# A nanobody against a Hymenobacteraceae endonuclease, swap by swap

The starting design was a nanobody that lay across a helix and a neighbouring strand of its target, a putative endonuclease from Hymenobacteraceae. All structures and binding outcomes here were computed, and none was measured.

Target sequence: MASHNYFVYITTNPKRTTLYTGVTNDLPRRLKEHFLNSGNPASFAGKYFCYNLIYYERHTHVEHAIVREKEIKKWNRSKKEELINSFNPFWKFLNLEVEDE

Starting nanobody: QVQLQESGGGLVQAGGSLRLSCAASGSTSSIKNMGWYRQAPGKQRELVAAISRDGTAHYANSVKGRFTISRDNAANTVYLQMNSLKPEDTAVYYCNVEVQRSPADPSDYWGQGTQVTVSS

Residues are numbered sequentially along each chain, not by an antibody scheme. The nanobody's CDR2 covered the target helix from Ile66 to Glu71, while framework residues Tyr37 and Leu47 met the target's Glu63. The binder's Asn33, Asn96 and Glu98 gathered around target His64. CDR3 followed the strand and the loop after it, with its Pro103 pairing backbone to backbone with target Arg58.

## Trial 1: Q100K

Gln100 in CDR3, which hydrogen-bonded to the backbone of target Arg58, became lysine. Computed binding went down sharply, and the nanobody could no longer be placed reliably. Lysine probably could not reproduce the amide's bond, and it brought positive charge near an arginine.

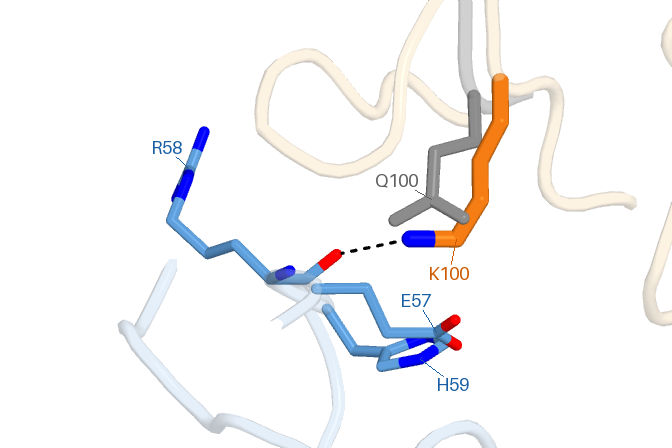
Q100K beside target Glu57, Arg58 and His59, with the old side chain gray, the new one orange and the target's residues blue. Dashes in these pictures mark polar contacts in a single prediction; the description keeps to bonds found in a majority of the models.

## Trial 2: A50E, Q100E and P106R

In the binder, Ala50 grazed the target helix, Gln100 bonded to the backbone of target Arg58, and Pro106 rested on target Arg58, His59 and Thr60. With all three swapped, predicted affinity was far lower. No dependable pose emerged. Glu50 may have been repelled by target Glu63, but the swaps cannot be judged separately.

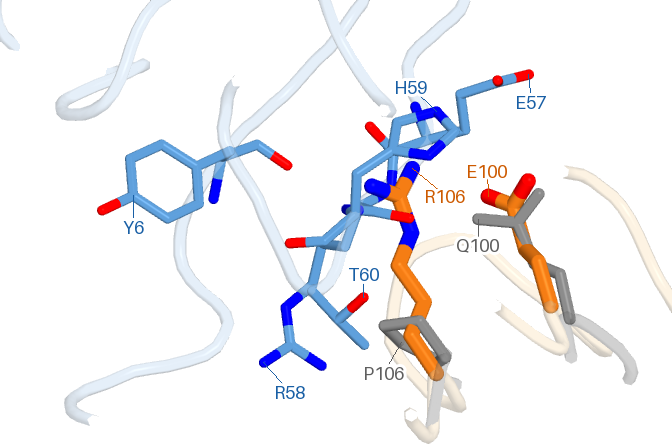
P106R and Q100E laid onto the earlier design's pose, near target Arg58, His59 and Thr60.

## Trial 3: A104L

Leucine replaced CDR3's Ala104, which only brushed target Arg58. The variant came out ahead in the prediction and became the best design so far. Leu104 lay against target Tyr56 and Glu57, and its backbone hydrogen-bonded to Arg58. The larger hydrophobic side chain probably covered strand surface that alanine could not reach.

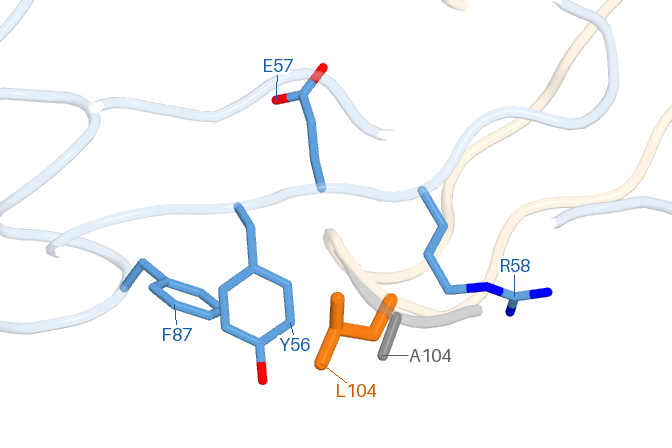
A104L with target Tyr56, Glu57, Arg58 and Phe87.

## Trial 4: N96H

The binder's Asn96, a hydrogen-bond partner of target His64, became histidine. Predicted affinity was lower. His96 kept that bond and leaned on the target ring, but the binder's Glu98 lost its hydrogen bonds to target Thr60. The extra bulk seems to have disturbed the neighbouring polar network.

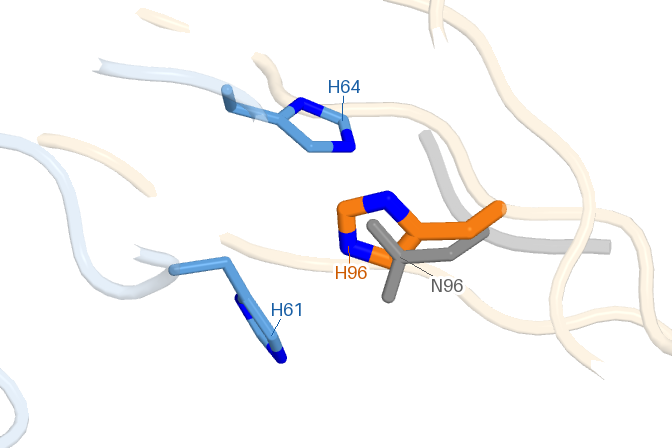
N96H with target His61 and His64.

## Trial 5: L104F

The binder's new Leu104, lying on target Tyr56 and Glu57, gave way to phenylalanine. Computed binding went down. The ring touched target Tyr56 and Phe87 but gave up Glu57 and the backbone bond to Arg58. Leucine may have been large enough to reach the strand without pushing the backbone out of place.

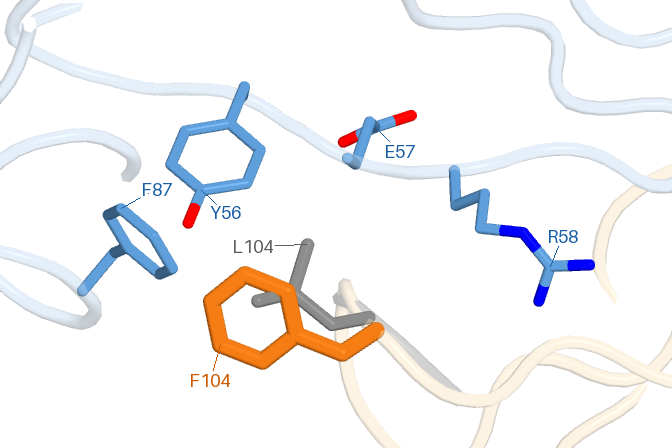
L104F with target Tyr56, Glu57, Arg58 and Phe87.

## Trial 6: E98D, P106I and S107P

Within CDR3, Glu98 hydrogen-bonded to target His59 and Thr60, Pro106 covered the same stretch, and Ser107 skimmed target Thr60. The triple swap came out far behind in the prediction, with no trustworthy placement. A shorter acid may have fallen short of its partners, or moving the proline may have reshaped the loop.

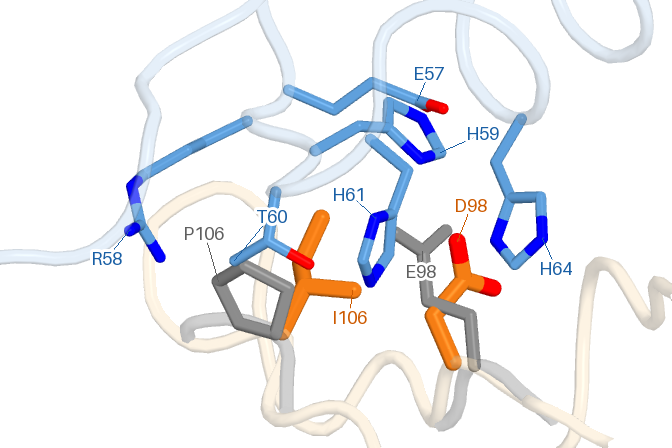
E98D and P106I with target Arg58, His59, Thr60 and His64.

## Trial 7: S52N

Ser52 in CDR2 sat against target Val67 and Glu71. With asparagine there, predicted affinity was lower. Asn52 kept both contacts and added a hydrogen bond to Glu71, so the contacts did not explain the loss. Space against the helix may have been tight.

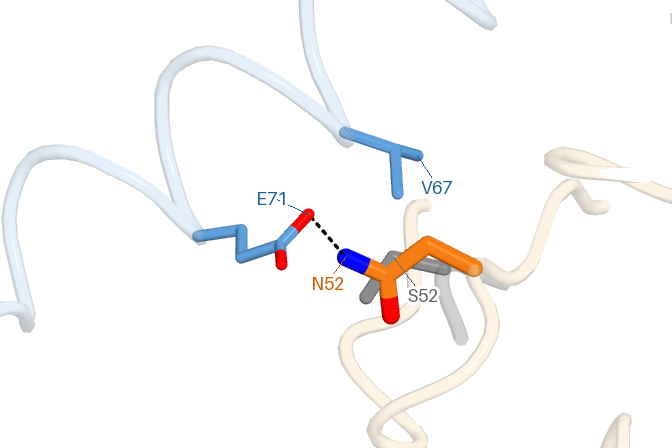
S52N with target Val67 and Glu71.

## Trial 8: D108Y

Tyrosine replaced the binder's Asp108, which touched target Thr60 and hydrogen-bonded to His61. Computed binding went down steeply, and the pose became uncertain. A short carboxylate suits a histidine partner, and the bulky ring probably could not fit the same way.

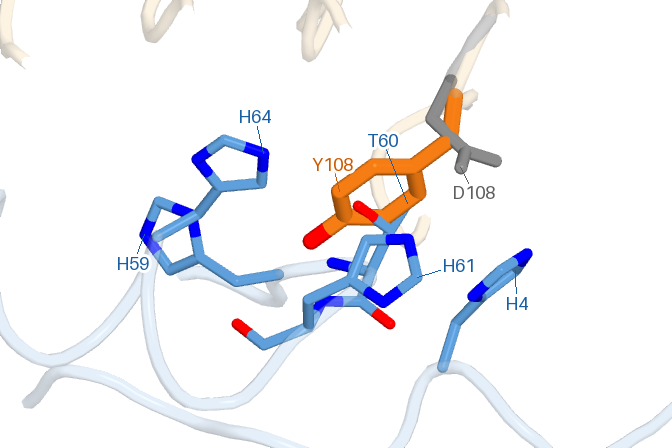
D108Y laid onto the earlier design's pose, near target Thr60 and His61.

## Trial 9: A57L

Ala57 in CDR2, in glancing contact with target Val67 and Lys70, became leucine. This came out behind in the prediction. Leu57 made a backbone hydrogen bond to target Lys70, while the binder's Ser52 lost contact with target Glu71. The longer side chain apparently found nothing useful to cover.

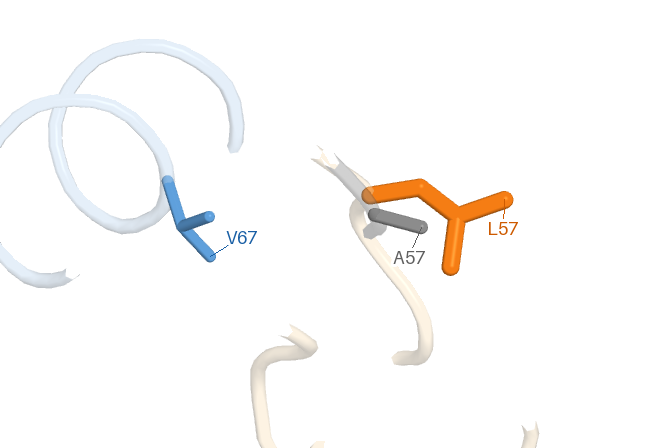
A57L with target Val67.

## Trial 10: E98N

The binder's Glu98 hydrogen-bonded to target His59 and to both the side chain and backbone of Thr60, and it touched His64. With asparagine in its place, predicted affinity was much lower. Asn98 retained only the His64 contact. It was probably too short, and lacked the charge, to hold the target loop, and new hydrogen bonds elsewhere did not compensate.

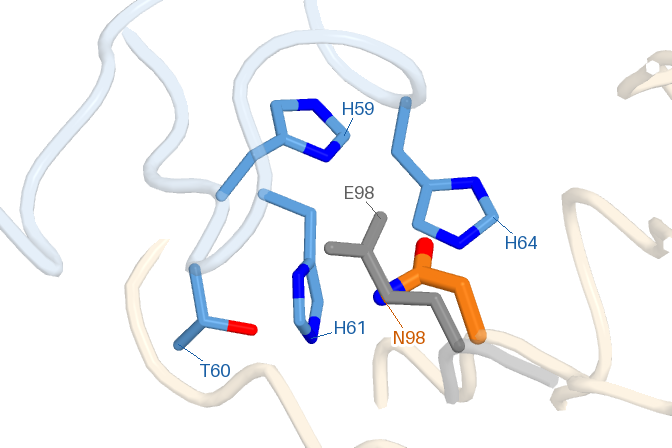
E98N with target His59, Thr60, His61 and His64.

## Trial 11: G35A

Gly35 in CDR1, at the fringe of target His64, became alanine. Computed binding went up, and G35A joined A104L in the best design so far. Ala35 still hardly reached His64, but the binder's Tyr37 now pressed against target Glu63. The methyl group may have helped indirectly, by steadying the nanobody's sheet.

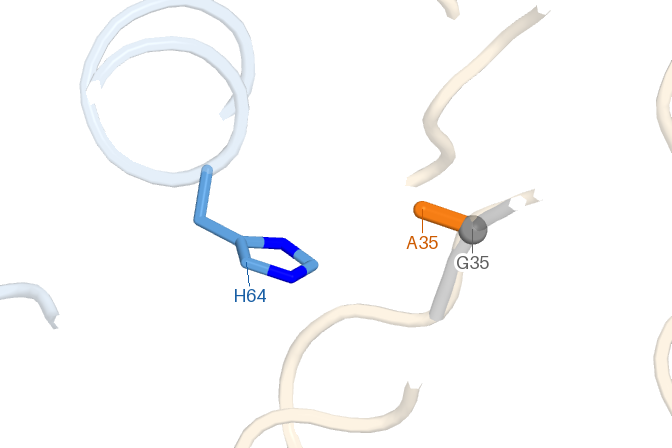
G35A with target His64.

## Trial 12: S52E

Glutamate replaced the binder's Ser52, which rested on target Glu71. The variant came out far behind in the prediction and had no convincing pose. A longer, negatively charged side chain next to a target glutamate probably brought both crowding and repulsion.

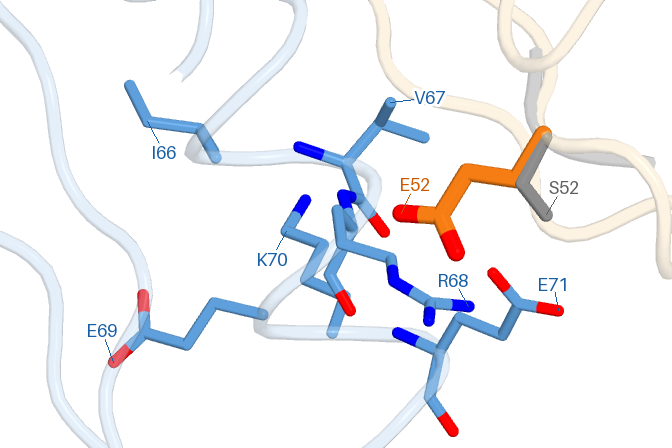
S52E laid onto the earlier design's pose, beside target Ile66 through Glu71.

## Trial 13: E98N

The binder's Glu98, still bonded to target His59 and Thr60, was swapped for asparagine again, now alongside Ala35. Computed binding again went far down. Asn98 touched only target His64, as before, which strengthened the inference that the lost hydrogen bonds mattered.

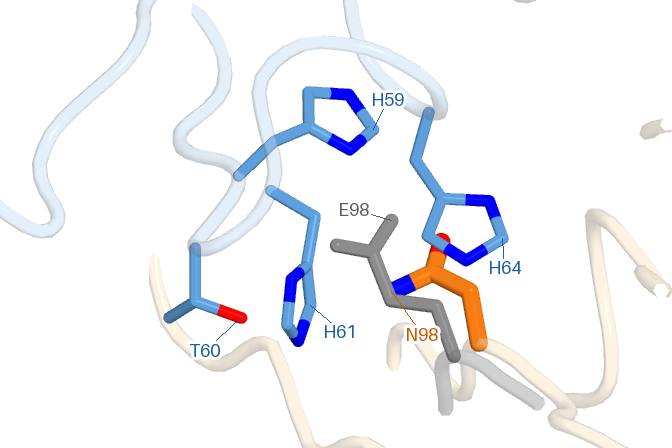
E98N near target His59, Thr60, His61 and His64.

## Trial 14: S52A, H58I and P106E

In CDR2, Ser52 touched target Glu71, and His58 lay over target Ile66 and Val67. In CDR3, Pro106 covered target Arg58 through Thr60. With all three swapped, predicted affinity was higher, and this became the best design so far.

Ala52 kept the Glu71 contact, and the binder's Ile58 reached target Glu63 as well as Ile66 and Val67. Glu106 held proline's contacts while adding a salt bridge to target Arg58 and a hydrogen bond to target His4. Both charge pairing and an aliphatic side chain on the helix's hydrophobic patch were plausible gains, though no swap was tested alone.

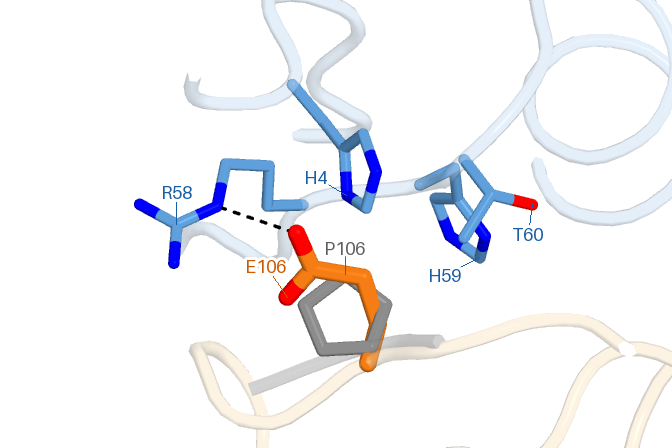
P106E with target His4, Arg58, His59 and Thr60.

## Trial 15: E98Y

Tyrosine took the place of the binder's Glu98, which engaged target His59, Thr60 and His64. Computed binding went down a long way. Tyr98 hydrogen-bonded to target His59 and the Arg58 backbone but lost Thr60 entirely. Asparagine had lost it too, suggesting that the grip on Thr60 was central to glutamate's role.

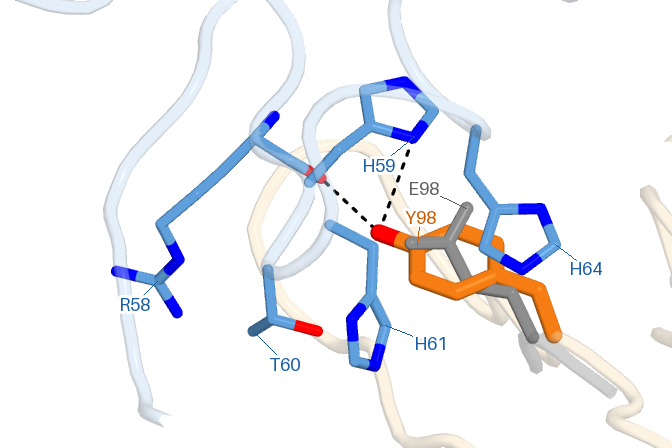
E98Y with target Arg58, His59, Thr60 and His64.

## Trial 16: D54E

Asp54 in CDR2 by now formed a salt bridge with target Lys74 and a backbone hydrogen bond to target Glu71, despite lying near that residue's like charge. Lengthening it to glutamate put the design far behind in the prediction. Glu54 stayed by Glu71 but traded Lys74 for target Trp75 and Lys79. The binder's Thr56 and Ala57 lost their bonds to target Lys74 and Lys70, so the extra reach probably shifted CDR2 on the helix.

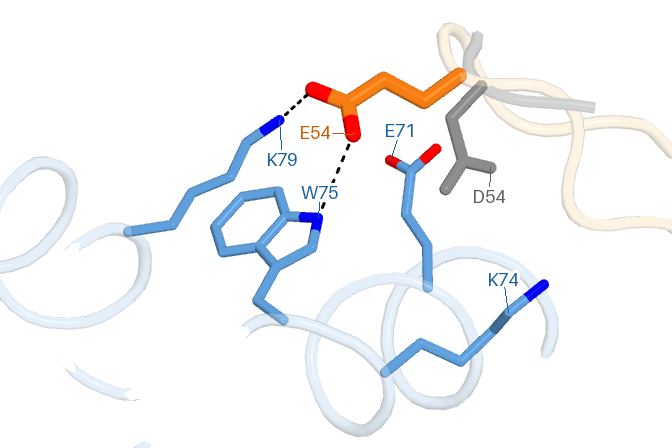
D54E with target Glu71, Lys74, Trp75 and Lys79.

## Trial 17: N33R, Q100K and S107G

The binder's Asn33 bonded to the backbone of target His64 and touched Val67. Its Gln100 held the backbone of target Arg58, and its Ser107 lay just within reach of target Thr60. After the three swaps, predicted affinity was far lower, and no reliable complex formed. Q100K had been damaging alone and may have sufficed here, though Arg33 could also have crowded the helix.

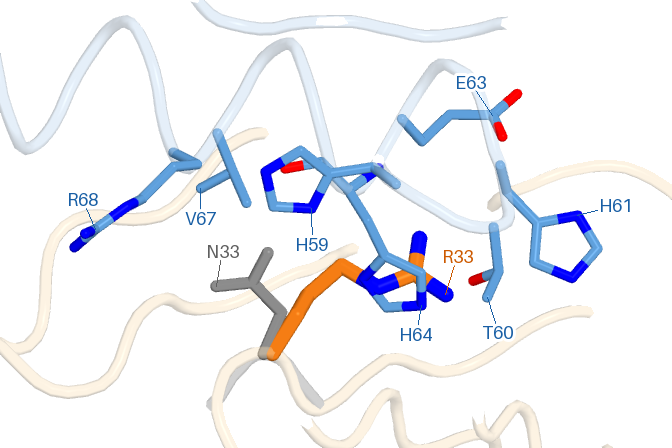
N33R laid onto the earlier design's pose, near target His64, Val67 and Arg68.

## Trial 18: D54G

The binder's Asp54, set against target Glu71 and Lys74, was cut back to glycine. Computed binding went down heavily, leaving the placement in doubt. Glycine could offer no salt bridge and probably loosened the loop. Together with D54E, this suggested that both charge and length mattered.

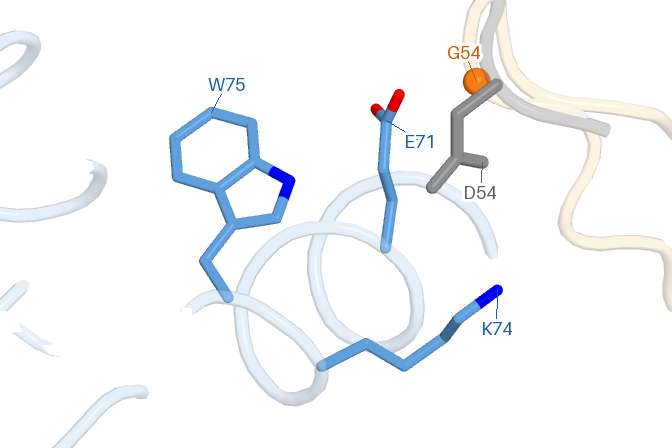
D54G laid onto the earlier design's pose, near target Glu71, Lys74 and Trp75.

## Trial 19: I51Y

Ile51 in CDR2, scarcely in contact with target Val67, became tyrosine. The swap came out behind in the prediction. Tyr51 remained peripheral, but the binder lost Asp54's salt bridge to target Lys74 and Ala57's backbone bond to target Lys70. The ring may have distorted CDR2 from within.

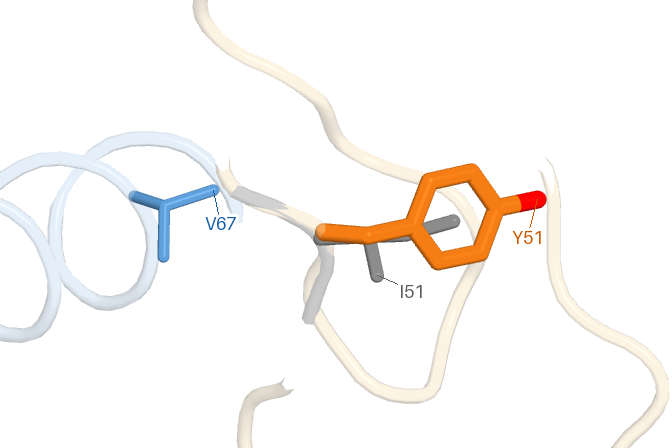
I51Y with target Val67.

## The final design: G35A, S52A, H58I, A104L and P106E

The best design overall came from trial 14. Its predicted affinity was far higher than that of the start, and its interface was modelled with confidence.

Final nanobody: QVQLQESGGGLVQAGGSLRLSCAASGSTSSIKNMAWYRQAPGKQRELVAAIARDGTAIYANSVKGRFTISRDNAANTVYLQMNSLKPEDTAVYYCNVEVQRSPLDESDYWGQGTQVTVSS

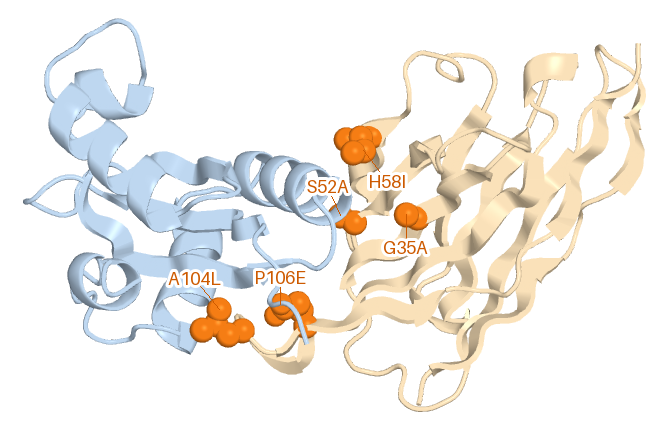
The whole final complex, with the target pale blue, the binder pale orange and the side chains that differ from the start as orange spheres.

## What this target wants from a binder

Around the target's His59, Thr60, His61 and His64, the predictions favored closely fitted polar side chains on the binder: glutamate at 98, asparagine at 96 and aspartate at 108. Along the strand they favored glutamine at 100, bonded to the backbone of target Arg58, and leucine over alanine or phenylalanine at 104.

On the helix they favored the binder's Asp54 paired with target Lys74, a small residue at 52, and alanine at 35 in a supporting role. The binder's Ile58 suited the hydrophobic patch and its Glu106 complemented target Arg58, although these two and Ala52 were supported only as a set.

The predictions disfavored lysine at binder position 100, an acid at 52, changes of length at 54 or 98, and added bulk at 51, 57, 96 or 108. A new contact generally did not pay when it cost the existing bonds to the target's Thr60 or Lys74.